# Design review: a minibinder against a bacterial HEPN domain protein

The target was a bacterial HEPN domain-containing protein, and the binder was a helical minibinder of 94 residues.

Target sequence: MAREFDFSLLKKQTVNYQQIEVTIHKAYKSVEASRKVLGTDTDSSFILAYEAMLKATLALMLSRGYRPRTALGHHKTLVDFSSFVLGEKFEGITAAYDSMRAKRNKVVYDIALVSEDEASQATILAGQYVDIIKNKIEEDNPQPRLL

Starting binder: GLSEEDKKKMKKAIKNLKEFADKNEDFLKELGLDKDKFKKALKEVEKRIPDLKDMEEFFKEMAKYMEEAFKDDEVEENEDLIYDLALKARKQAQ

The site on the target included a helical stretch from Arg101 to Tyr109, the following loop with Asp110 and Ile111, and a second loop carrying Leu72 and Gly73, just before His75. All structures and outcomes here were computed, not measured. Each design was compared with the parent sequence, meaning the best design up to that point.

## 1. Arg90Phe

Arg90Phe was scored against the starting binder, and its predicted binding was worse. In binder helix 5, Arg90 had formed salt bridges with the target's Asp43 and Asp110 and a hydrogen bond to the Val107 backbone. The variant could not be placed reliably, perhaps because phenylalanine offers these partners neither a charge nor a side-chain donor.

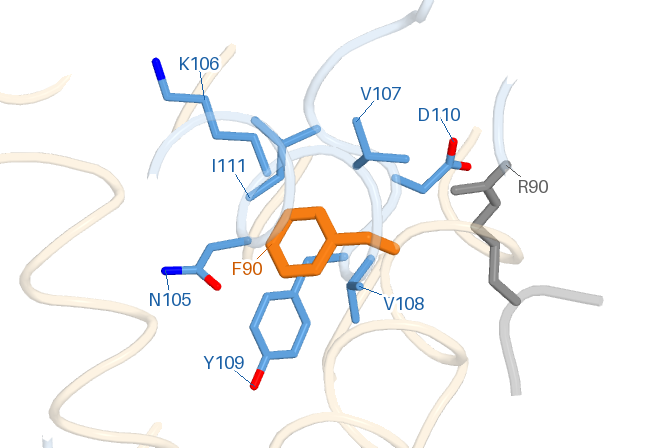
Arg90Phe overlaid on the parent pose near target Val107 and Asp110, with the old side chain gray, the new one orange and target residues blue. These views use one predicted model apiece and draw its polar contacts as dashes; some don't hold up in repeat predictions, and the text doesn't count them.

## 2. Tyr83Thr

Benchmarked against the parent sequence, Tyr83Thr ranked far higher for predicted binding and was carried forward. In helix 5, threonine kept tyrosine's contacts with the target's Arg104, Asn105, Val108 and Tyr109, but not its hydrogen bond to Asn105.

The binder also shifted. Its Asp6 reached target Ile111, and its Lys9 moved a backbone hydrogen bond from Ile111 to Asp110. Binder Glu56 lost its salt bridge to Arg101, and Met62 left Tyr109. The smaller side chain probably let the helix settle more comfortably against the target.

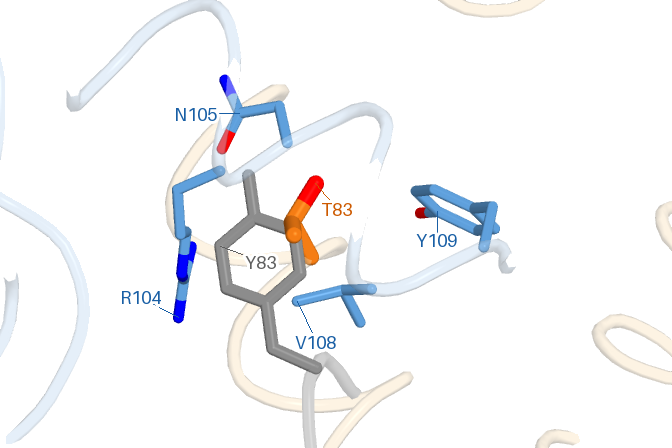
Tyr83Thr beside target Arg104, Asn105, Val108 and Tyr109.

## 3. Ala86Asp

The predicted affinity with Ala86Asp trailed far behind that of the parent sequence. Ala86, in helix 5, had rested against the target's Tyr109, and the variant had no dependable binding pose. Pressing a larger, charged group against that ring probably cost solvation with little in return.

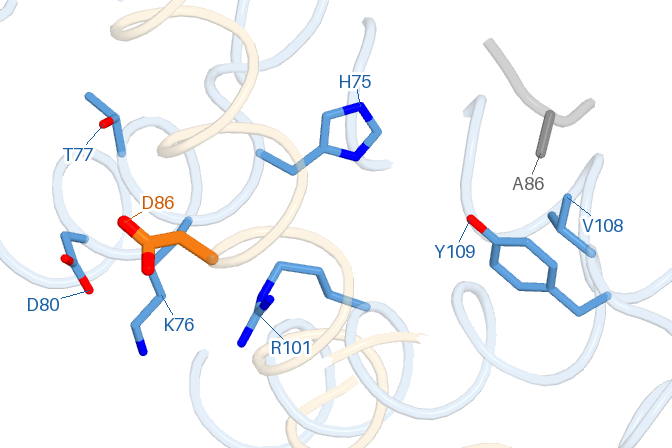
Ala86Asp overlaid on the parent pose near target Val108 and Tyr109.

## 4. Arg90Lys

Arg90Lys was judged to bind better in the prediction and joined Tyr83Thr in the parent sequence. In the shifted pose, Arg90 had only hydrogen-bonded to the target's Val108 backbone. Lysine kept that bond and added a salt bridge to Asp110, suggesting that its compact charged tip fitted better. Elsewhere, binder Asp80 gained contact with target Arg101, while binder Glu79 lost some packing against Asn105.

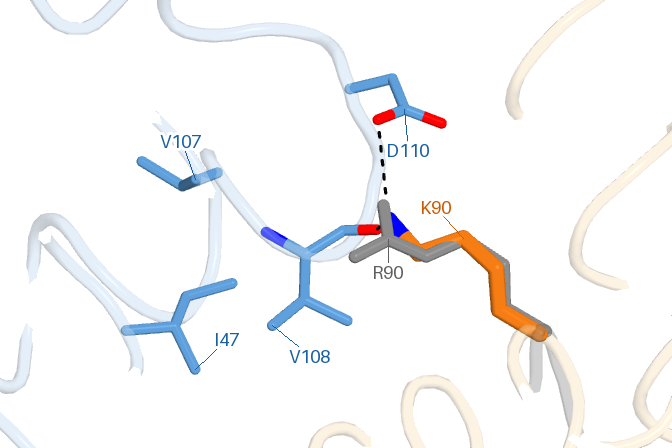
Arg90Lys beside target Val108 and Asp110.

## 5. Thr83Gln

Against the parent sequence, Thr83Gln ranked lower for predicted binding. Glutamine still touched the target's Asn105 and Tyr109 and hydrogen-bonded to the latter, but it lost Arg104 and Val108. Binder Glu79 also lost its hydrogen bond to Asn105, although Met10 reached Ile111. The longer side chain apparently filled this spot less well than branched threonine.

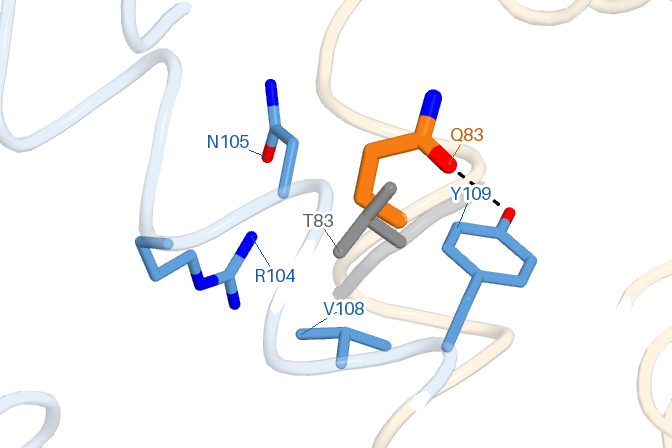
Thr83Gln beside target Arg104, Asn105, Val108 and Tyr109.

## 6. Asp84Ile

The affinity expected from Asp84Ile fell far below that of the parent sequence. Asp84, in helix 5, had touched the target's Leu72, hydrogen-bonded to His75 and the Gly73 backbone, and formed a salt bridge with Arg104. Isoleucine can make none of those polar interactions, which probably explains why no trustworthy complex emerged.

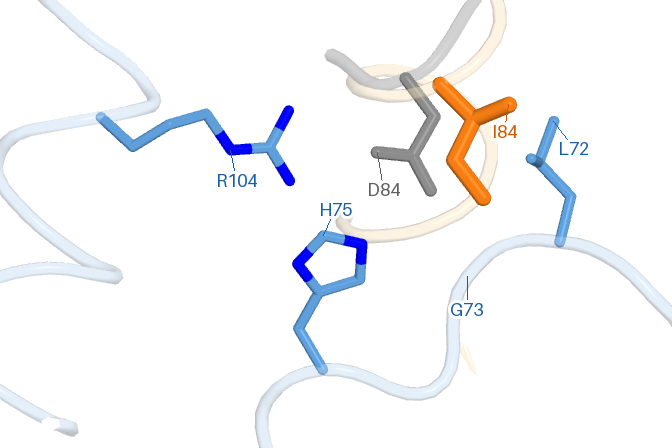
Asp84Ile overlaid on the parent pose near target Gly73, His75 and Arg104.

## 7. Thr83Tyr

Thr83Tyr restored the original residue, now alongside Lys90, and its modelled binding was judged far worse. The ring kept contact with the target's Arg104 and Val108 but reached toward Tyr50 and His75, leaving Asn105 and Tyr109. Binder Glu79 lost its hydrogen bond to Asn105, and binder Asp80 its packing against Arg101. As with glutamine, extra length seemed to disturb the seating of helix 5.

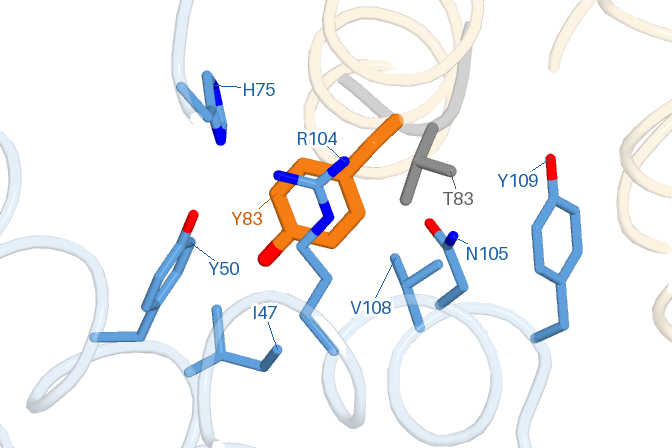
Thr83Tyr among target Tyr50, His75, Arg104 and Val108.

## 8. Lys9Arg

Compared with the parent sequence, Lys9Arg ranked about equally for predicted binding, so lysine stayed. From helix 1, both side chains lay against the target's Asp110 and Ile111, but arginine lacked the hydrogen bond to the Asp110 backbone. That bond may have mattered little while a long, positive side chain covered the loop.

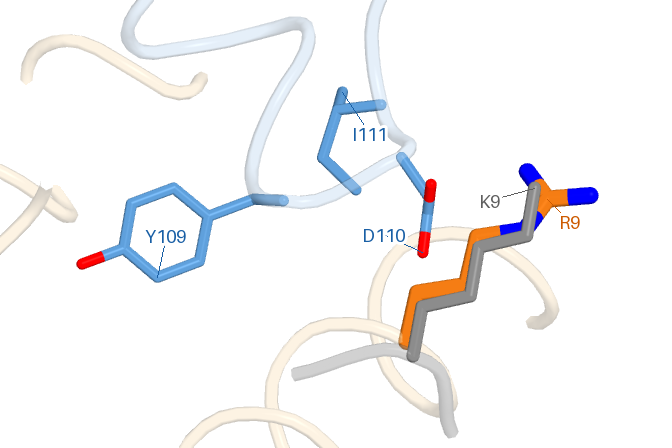
Lys9Arg beside target Asp110 and Ile111.

## 9. Asp84Phe

The computed affinity with Asp84Phe lagged far behind that of the parent sequence. The binding pose was uncertain. Although the target's hydrophobic Leu72 lay nearby, a ring presumably could not replace the carboxylate's bonds to Gly73, His75 and Arg104.

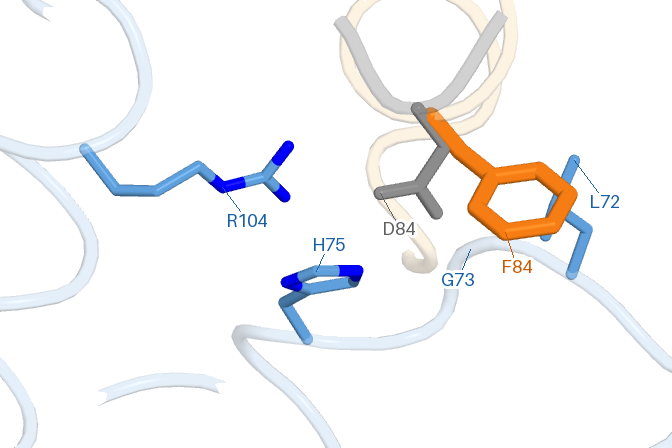
Asp84Phe overlaid on the parent pose near target Leu72, Gly73, His75 and Arg104.

## 10. Phe59Met

Phe59Met was assessed against the parent sequence, and its predicted binding was worse. In helix 4, phenylalanine had covered the target's Asn105, Lys106 and Tyr109, whereas methionine reached only Tyr109. Other contacts rearranged: binder Thr83 gained a hydrogen bond to Asn105 as Glu79 lost its own, and Thr83 and Lys9 left Tyr109 and Ile111, respectively. A broad ring seemed to suit this surface better than a flexible chain.

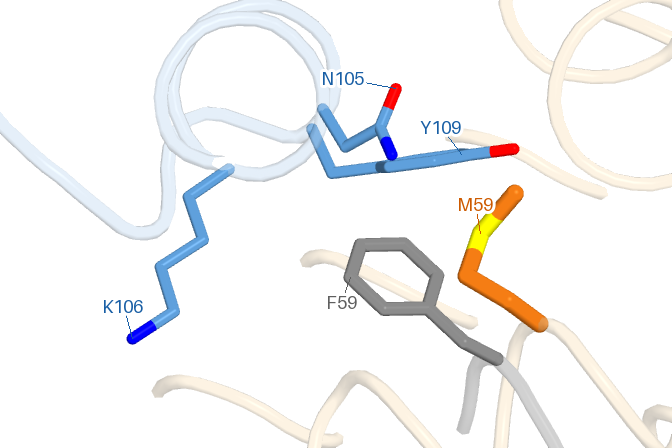
Phe59Met beside target Asn105, Lys106 and Tyr109.

## 11. Leu31Lys

Set beside the parent sequence, Leu31Lys ranked lower for predicted binding. From helix 2, lysine kept leucine's contact with the target's Leu72 and added Ala71, but binder Lys88 lost touch with Leu72. A charged side chain was probably a poorer partner for this nonpolar patch.

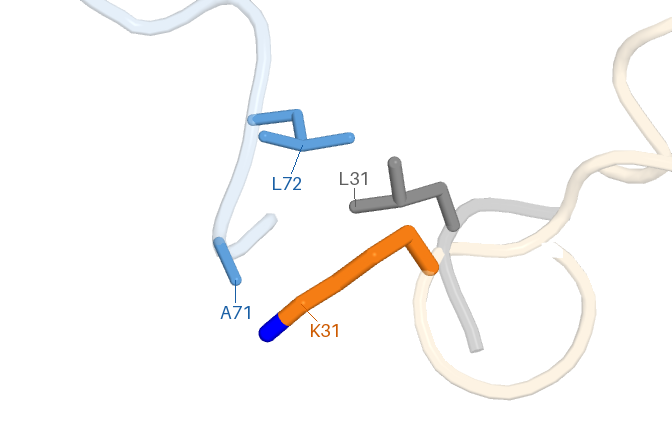
Leu31Lys beside target Ala71 and Leu72.

## 12. Leu85Phe

The affinity predicted for Leu85Phe fell short of that of the parent sequence. Leu85, in helix 5, had only grazed the target's Leu72. Phenylalanine made fuller contact, and binder Thr83 gained a hydrogen bond to Asn105. These gains did not explain the lower ranking.

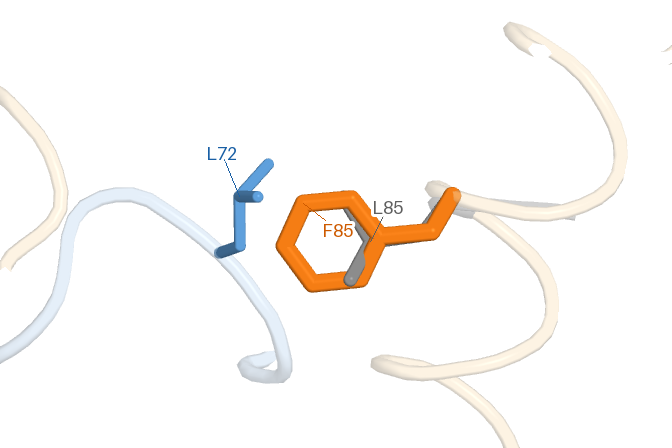
Leu85Phe beside target Leu72.

## 13. Glu56Phe

Glu56Phe was judged to bind far worse than the parent sequence in the prediction. Glu56, in helix 4, had merely brushed the target's Lys106, yet the variant could not be positioned with any certainty. So slight a contact did not account for the result, though losing a negative charge near the lysine may have contributed.

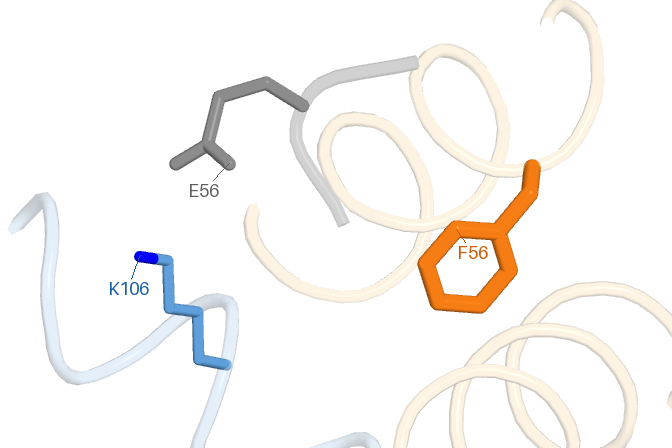
Glu56Phe overlaid on the parent pose near target Lys106.

## 14. Asp84Trp

Benchmarked against the parent sequence, Asp84Trp ranked far lower for predicted binding. As with isoleucine and phenylalanine, no reliable pose was found. Hydrophobic residues of quite different sizes had fared alike, pointing to the lost polar bonds with the target's Gly73, His75 and Arg104 as the likely common cause.

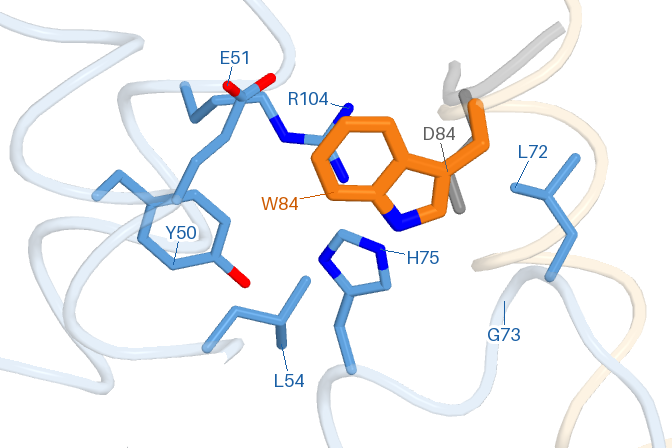
Asp84Trp overlaid on the parent pose near target Gly73, His75 and Arg104.

## 15. Phe27Leu

The predicted affinity with Phe27Leu exceeded that of the parent sequence, and the mutation was kept. From helix 2, both residues touched the target's Leu72, so the contacts alone did not explain the gain. The smaller aliphatic side chain may have fitted more easily there.

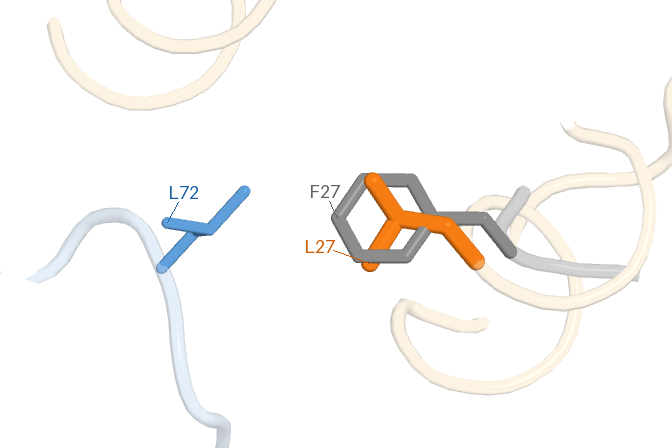
Phe27Leu beside target Leu72.

## The final design and what the predictions favor

The best design was Phe27Leu + Tyr83Thr + Arg90Lys. It ranked far above the starting binder for predicted binding, with a confidently modelled interface.

Final binder: GLSEEDKKKMKKAIKNLKEFADKNEDLLKELGLDKDKFKKALKEVEKRIPDLKDMEEFFKEMAKYMEEAFKDDEVEENEDLITDLALKAKKQAQ

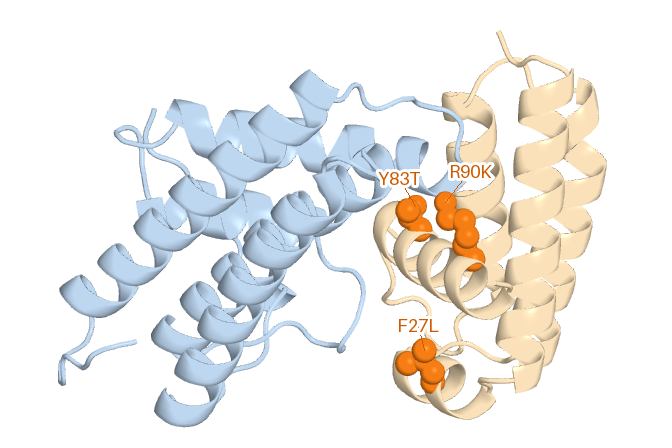
The final complex, with the target pale blue, the binder pale orange and the side chains that differ from the start as orange spheres.

Binder helix 5 carried much of the interface. The predictions favored short, branched threonine at position 83 against the target's Arg104, Asn105, Val108 and Tyr109, and small alanine at 86 against Tyr109. They favored aspartate at 84 for the target's Gly73, His75 and Arg104, and lysine at 90 for Asp110 and the Val108 backbone. Binder Glu79 and Asp80 added polar bonds to Asn105 and, for Asp80, to Arg101, but neither was varied.

Around that helix, the predictions favored an aromatic ring at binder position 59 over the target's Asn105, Lys106 and Tyr109, and leucines at 27 and 31 against Leu72. Either lysine or arginine served at position 9.

On these predictions, the binder changes to avoid were long side chains at 83, hydrophobic residues at 84, aspartate at 86, lysine at 31, methionine at 59, and phenylalanine at 56, 85 or 90.